# Designing a minibinder against a nuclear transport factor 2 family protein

The target is a nuclear transport factor 2 family protein from Sphingomonadales.

Target sequence: MKYALPFILAPFALGACQSVPDPSSASFRETLDRHMAAIQSRDYQGIVDTITRGDRLILIFPNGERYDTREQFLAFHREWFADPAWVMVLEPVRVREGRDYGYALYRTSYDADGAGPTPGRSAYLSLGFQLEDGQWRLVHDQNTRIETATD

Starting binder sequence: MTLEELKKLKTLEEVEKFIEEDDNVESELAPEFKDENGKTKQYIGEFVWRDEDGNPYFVFIEVKNGKVKQLTIAEL

The predicted pose of the binder on its target:
Amino acid sequence: MKYALPFILAPFALGACQSVPDPSSASFRETLDRHMAAIQSRDYQGIVDTITRGDRLILIFPNGERYDTREQFLAFHREWFADPAWVMVLEPVRVREGRDYGYALYRTSYDADGAGPTPGRSAYLSLGFQLEDGQWRLVHDQNTRIETATD
Amino acid sequence: MTLEELKKLKTLEEVEKFIEEDDNVESELAPEFKDENGKTKQYIGEFVWRDEDGNPYFVFIEVKNGKVKQLTIAEL
């Protein structure tokens, strides 16, 4: 018995602050909802908690600019969440849980300064999640400009 | 279908055939995006595709005006 006592004591010492253990078993939908709520509330920790732990996380902007790393994704969200003016409305279009991957498509409307959504600033937001050690994690975030009838 | 064949999809018809006929596709195209006349102008497809060895890829396809405009394939 190499390590029995230290590990047993450490887990039990932590329980005093929490009445219900959190998300070692969070479903795909719970993870997706946490991620989306984090965007709506500028909750940076909610972003950290729901994205891949690996180095590669793809973020594509409507203009085609691309970030390829977790750190670039996090740096973008730090700057974006520091701006208090914007409002983003997220309408779910499709949510699918596959065997070990999940997908979500949202229609977004973006208001950069609180004066109301600007025409031509709508996009589809495509999110791809995978299981990493039993936890759902975002690995793909792609924004696609919505075509209008005048295009 | 092979990864090289997947990379060569060019048209809406090819994408639809791929998704409907390839046993290794685990999702569907996203909802259709229609113009003022009800004609589909833009599609968004997001899915997992597995190659012959079972290796998973996240695949994103944008089809605009009947042509593939973006094809993103991320090895997982």

All structures and effects on binding described here are computed predictions, not measurements.

1. What does E62->Y do in the binder's third strand? The modelled interface deteriorates, and the starting design remains the incumbent, the best design so far. The glutamate rests against target T144, whereas the tyrosine variant cannot be placed on the target with confidence. The larger ring may be hard to accommodate among its present neighbours.

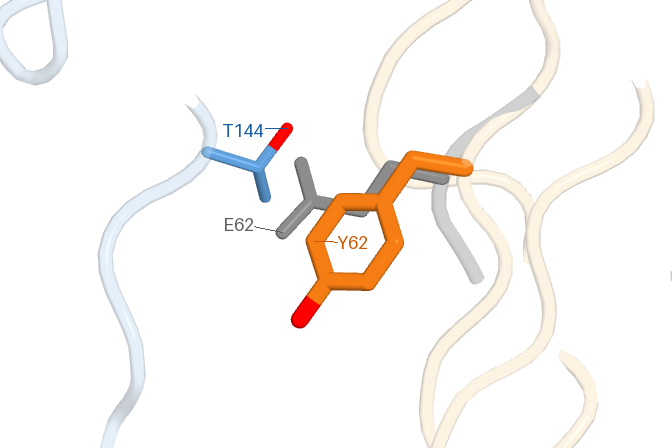
E62->Y beside target T144, with the old side chain gray, the new one orange and the target's residues blue. Throughout, dashed lines are the polar contacts of just the one model drawn; the description keeps to bonds found in a majority of the models.

2. How does F58->I fare on the same strand? It is predicted to be deleterious. Binder F58 lies against target Y103, G128 and H140, and no reliable complex emerges with isoleucine. Glycine leaves room above a strand, which a broad ring probably fills better than a shorter, branched side chain.

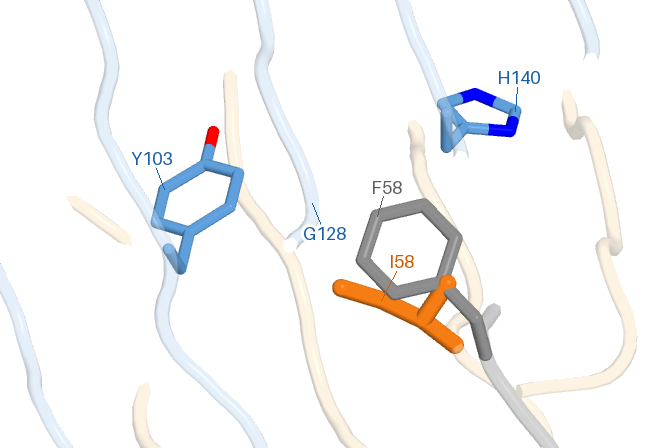
F58->I with target Y103, G128 and H140.

3. What follows from E28->H/E46->D? The pair is predicted to be neutral and is not kept. In a binder loop, H28 trades the salt bridge to target R96 for a backbone hydrogen bond to target R94. On the second strand, D46 stays against target Y103 and forms hydrogen bonds to it and to S126. Gains and losses may cancel.

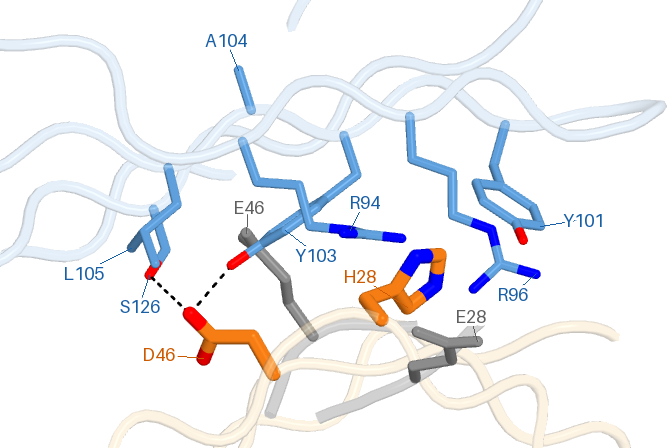
E28->H/E46->D with target R94, R96, Y103 and S126.

4. Does K41->H/E62->S make a difference? The modelled interface is about the same, so the incumbent stays. Binder H41 remains against target E147, with its hydrogen bond going to that residue's backbone instead of T148's. The small S62 only grazes target T144, but binder F60 and Q70 pick up contacts there, perhaps compensating.

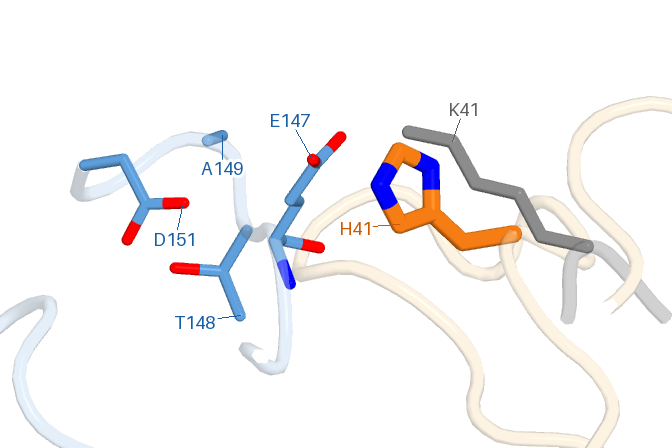
K41->H near target E147 and T148.

5. What happens with L76->K at the binder's C-terminus? The edit is predicted to be deleterious. Leucine leans on the ring of target Y101, while the lysine variant has no dependable placement. A charged tip is probably a poor substitute for this nonpolar contact.

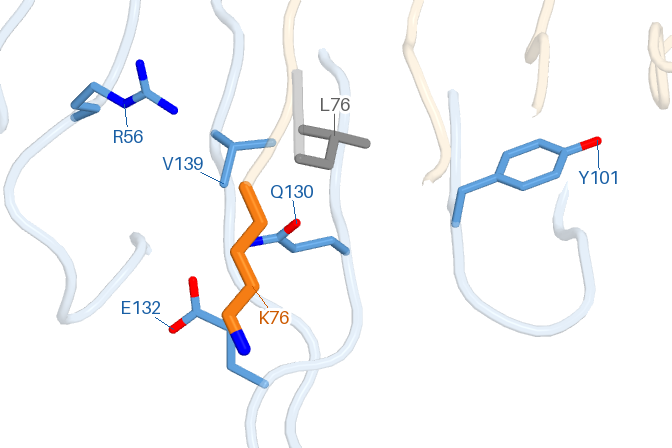
L76->K with target R56, Y101 and V139.

6. How does the binder's loop respond to E26->Q/E28->F? The modelled interface deteriorates. In the incumbent, E26 forms a salt bridge with target R99, despite lying near target D100, and E28 forms one with target R96. Removing both charges may weaken attraction to these arginines, but the variant's position is uncertain and neither edit can be singled out.

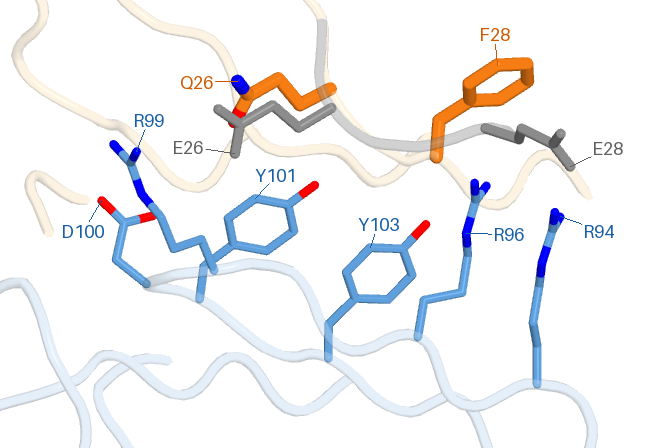
E26->Q/E28->F with target R96, R99 and D100.

7. What is the effect of K41->R/Q70->D? It is predicted to be neutral, leaving the incumbent in place. Binder R41 gives up lysine's contacts with target E147 and T148 and merely brushes A149. On the fourth strand, D70 preserves glutamine's hydrogen bond to target Q142. The lysine's contacts appear to contribute little.

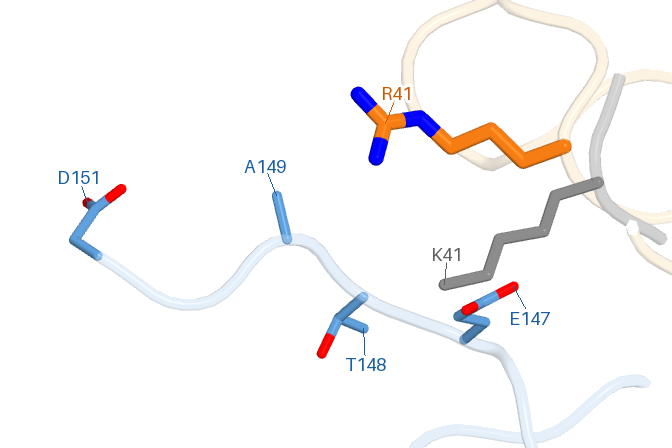
K41->R near target E147, T148 and A149.

8. What comes of E26->F/K41->V? The modelled interface holds roughly level, and neither edit is adopted. Binder F26 loses the salt bridge to target R99 and only skims Y103, while V41 has no lasting target contact. Both original charges seem dispensable here, although relief of the repulsion between binder E26 and target D100 could offset a loss.

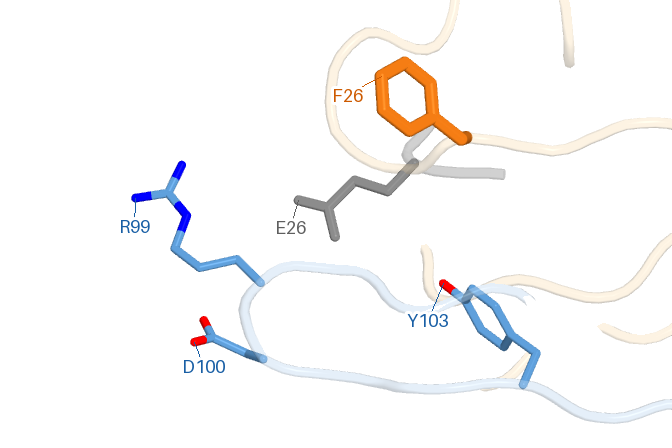
E26->F with target R99, D100 and Y103.

9. How does F33->M play out in the binder's first strand? This edit is predicted to be neutral and is left behind. Phenylalanine sits against target Y124, whereas methionine makes only glancing contact with Y124, I146, E147 and T148. The ring at binder position 33 therefore seems not to be essential.

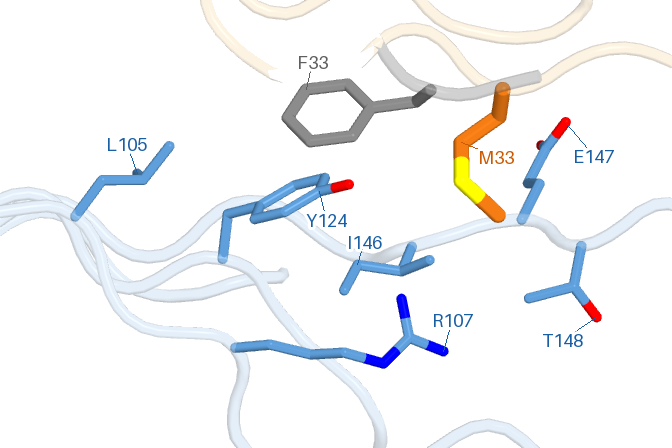
F33->M with target Y124, I146, E147 and T148.

10. What does E46->V/R50->H do to the second strand? The modelled interface changes little, and the incumbent stands. Binder V46 meets target Y103, as glutamate does. H50 makes slight contact with target Y101, shedding both arginine's salt bridge to target D100 and its closeness to the like-charged R99. These electrostatic changes may balance.

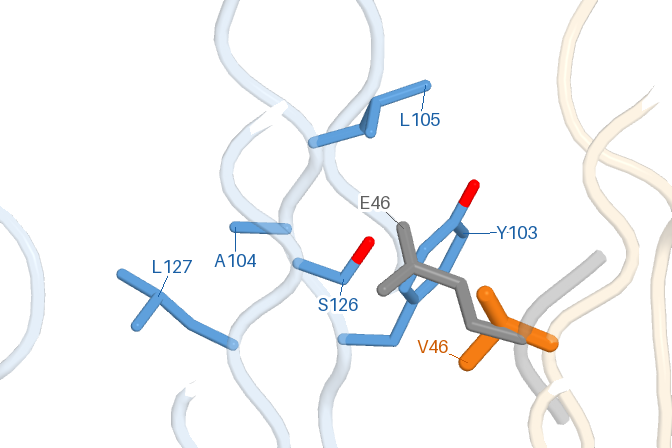
E46->V with target Y103, L105 and S126.

11. Where does P56->V/L76->D lead? The modelled interface deteriorates sharply. Both original binder residues rest on target Y101, and without them no trustworthy arrangement is predicted. Together with the lysine variant, this suggests that charge of either sign suits position 76 poorly, though the share due to V56 is unknown.

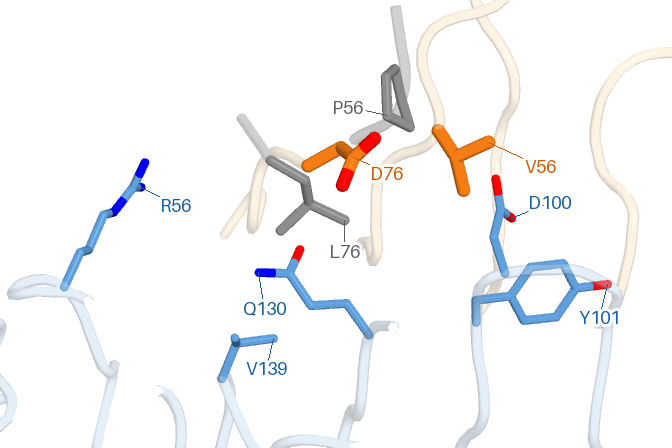
P56->V/L76->D with target D100, Y101 and V139.

12. What about E46->R alone? It is predicted to be deleterious. Binder E46 contacts target Y103, but the arginine variant cannot be positioned reliably. Since aspartate and valine are tolerated in paired edits, a long, positively charged side chain may be a poor match for this part of the target's sheet.

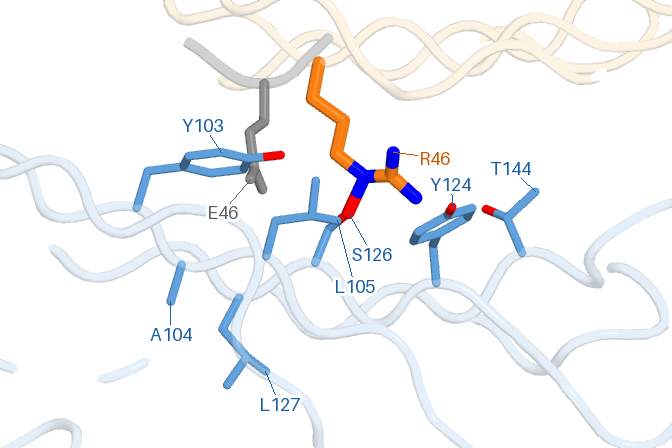
E46->R with target Y103, L105, Y124 and S126.

13. How does E46->M/F60->N compare? The modelled interface improves, and this variant becomes the incumbent. Binder M46 keeps the contact with target Y103 and also reaches L105 and S126. On the third strand, N60 forms hydrogen bonds to target S126 and Q142, which phenylalanine simply lies against. A flexible nonpolar chain beside leucine and an amide beside polar groups both make chemical sense, but their contributions cannot be separated.

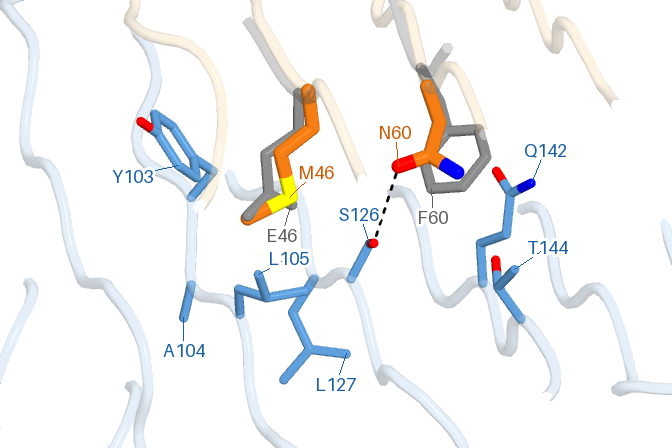
E46->M/F60->N with target Y103, L105, S126 and Q142.

14. What does E62->Y do alongside M46 and N60? Here it is predicted to be beneficial and joins the incumbent. Tyrosine contacts target T144, as glutamate does, and binder Q70 gains a hydrogen bond to that threonine. The contrast with the first variant shows that the edit depends on its surroundings. Perhaps replacing the bulky binder F60 leaves room for a ring two positions along the strand.

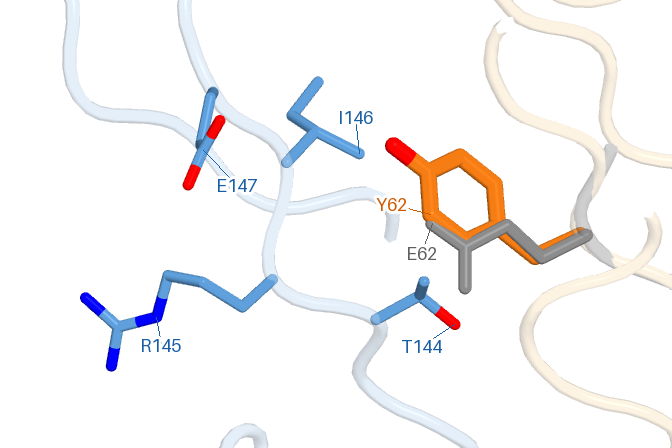
E62->Y with target T144, R145, I146 and E147.

15. What results from A30->W/Q70->V? The modelled interface improves, and both edits carry forward. Position 30, in the binder's first strand, has no persistent target contact before or after. V70 gives up glutamine's hydrogen bonds to target Q142 and T144 and touches them only lightly. The hydrogen bond from binder N60 to target Q142 shows up again, but the contacts do not clearly explain the gain.

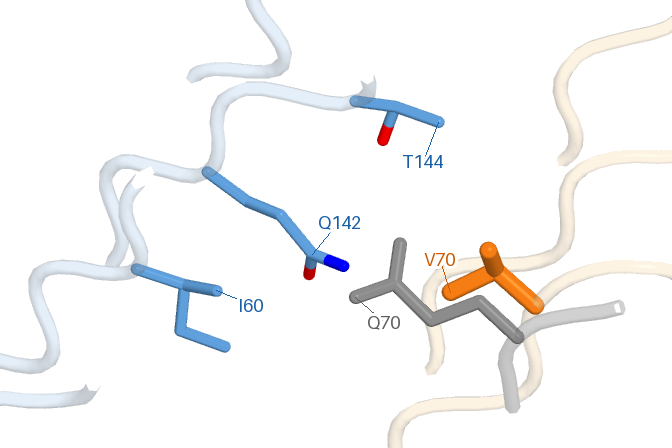
Q70->V with target I60, Q142 and T144.

16. How does the incumbent take E28->V/M46->K? The pair is predicted to be strongly deleterious, with no convincing placement on the target. In the incumbent, E28 makes a backbone hydrogen bond to target R96, and M46 nestles among target Y103, L105 and S126. Burying lysine there is probably costly, echoing the arginine variant, although V28 may also contribute.

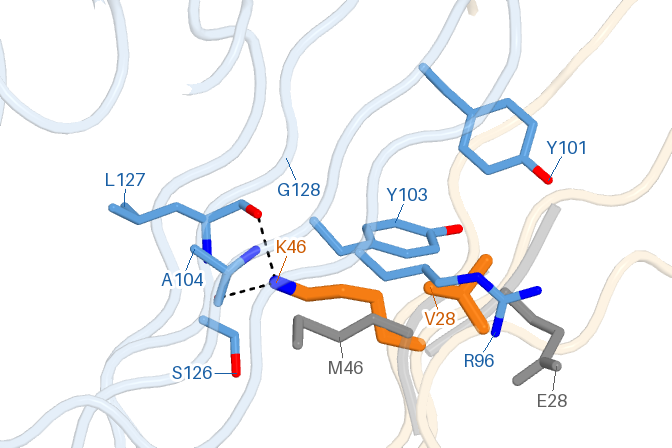
E28->V/M46->K with target R96, Y103 and S126.

17. What changes with L29->Q/N60->H? The modelled interface deteriorates. In the binder's loop, L29 lies against target R94 and Y103, while glutamine finds no consistent partner. H60 keeps a hydrogen bond to target S126 but exchanges the one to Q142 for one to T144. Binder V48 also loses its backbone hydrogen bond to target Y103, and M46 leaves target L105. Either edit might be shifting how the strands meet.

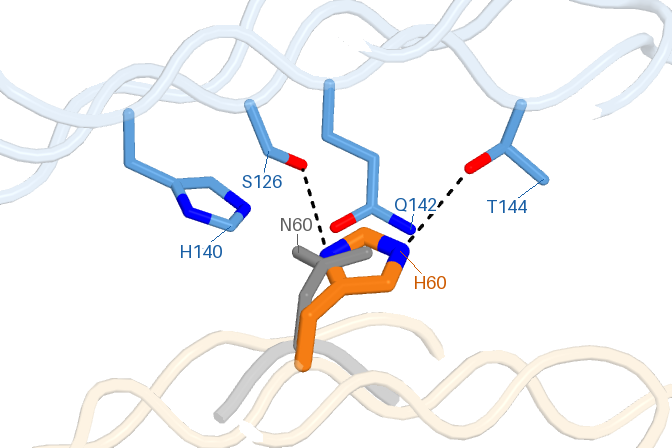
N60->H with target S126, Q142 and T144.

18. What does Q42->V bring to the second strand? It is predicted to be beneficial and enters the incumbent. Glutamine only brushes target Y124 and I146, whereas valine settles against the Y124 ring. A compact nonpolar side chain probably suits that aromatic surface, and valine's preference for strands may help too.

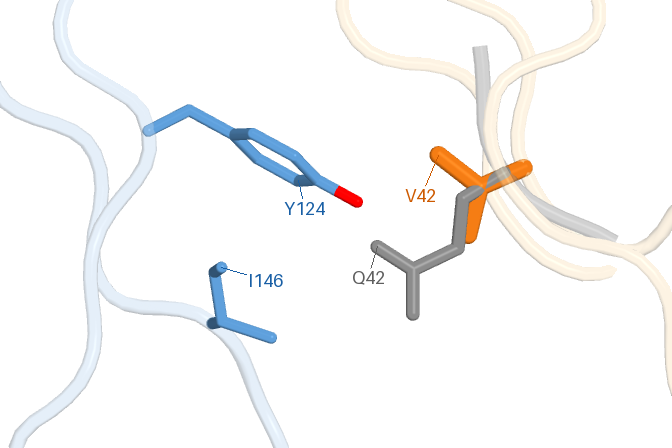
Q42->V with target Y124 and I146.

19. How does E28->L affect the binder's loop? The modelled interface deteriorates, so glutamate stays. In this incumbent, E28 forms salt bridges with target R94 and R96, while leucine offers only a backbone hydrogen bond to R96. Binder E26 also loses its hydrogen bonds to target R96 and Y103. The acid appears to help hold the loop against the arginines.

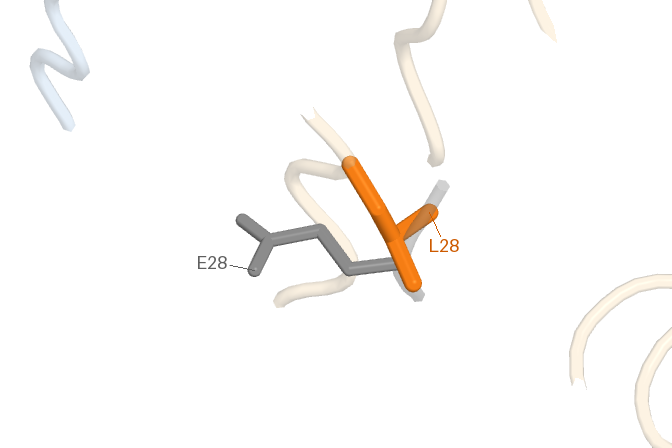
E28->L, with the old binder superimposed on the new pose and no target residue near enough to be drawn.

The best design overall carries A30->W/Q42->V/E46->M/F60->N/E62->Y/Q70->V. Its modelled interface improves greatly on the starting one and is predicted with confidence.

Final binder sequence: MTLEELKKLKTLEEVEKFIEEDDNVESELWPEFKDENGKTKVYIGMFVWRDEDGNPYFVNIYVKNGKVKVLTIAEL

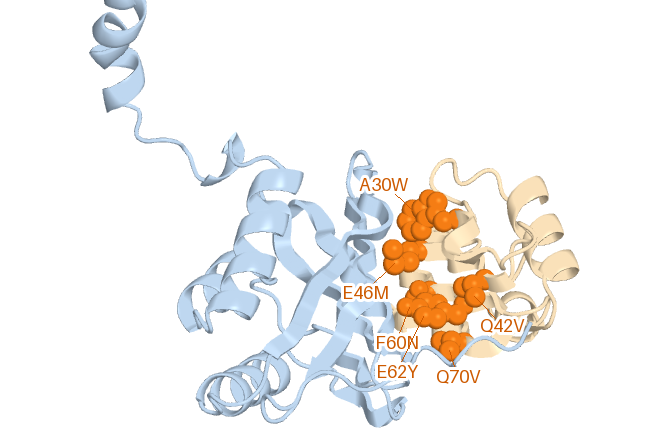
The whole final complex, with the target pale blue, the binder pale orange and the side chains that differ from the start as orange spheres.

The predictions favor a binder sheet that lays nonpolar side chains across the target's strands. At its centre, binder M46 meets target Y103, A104, L105 and S126, and the aromatic F58 covers target Y103, G128 and H140. Binder V42 and I44 meet target Y124 on one side, while binder V48 and L76 meet target Y101 on the other. Binder Y62 lies against target Y124 and T144, and is favored only once M46 and N60 are present.

Around this core, the favored design matches polar groups to polar partners. The small amide of binder N60 forms hydrogen bonds to target S126 and Q142, the acidic E28 pairs with target R94 and R96, and K64, which no variant tests, pairs with target E147. Binder positions 33, 41 and 50 appear tolerant, and position 70 need not be polar.

The predictions argue against positive charge at binder position 46, a charged residue at 76, isoleucine in place of the ring at 58, and hydrophobic replacements at 28. They also suggest judging an edit afresh whenever its neighbours change.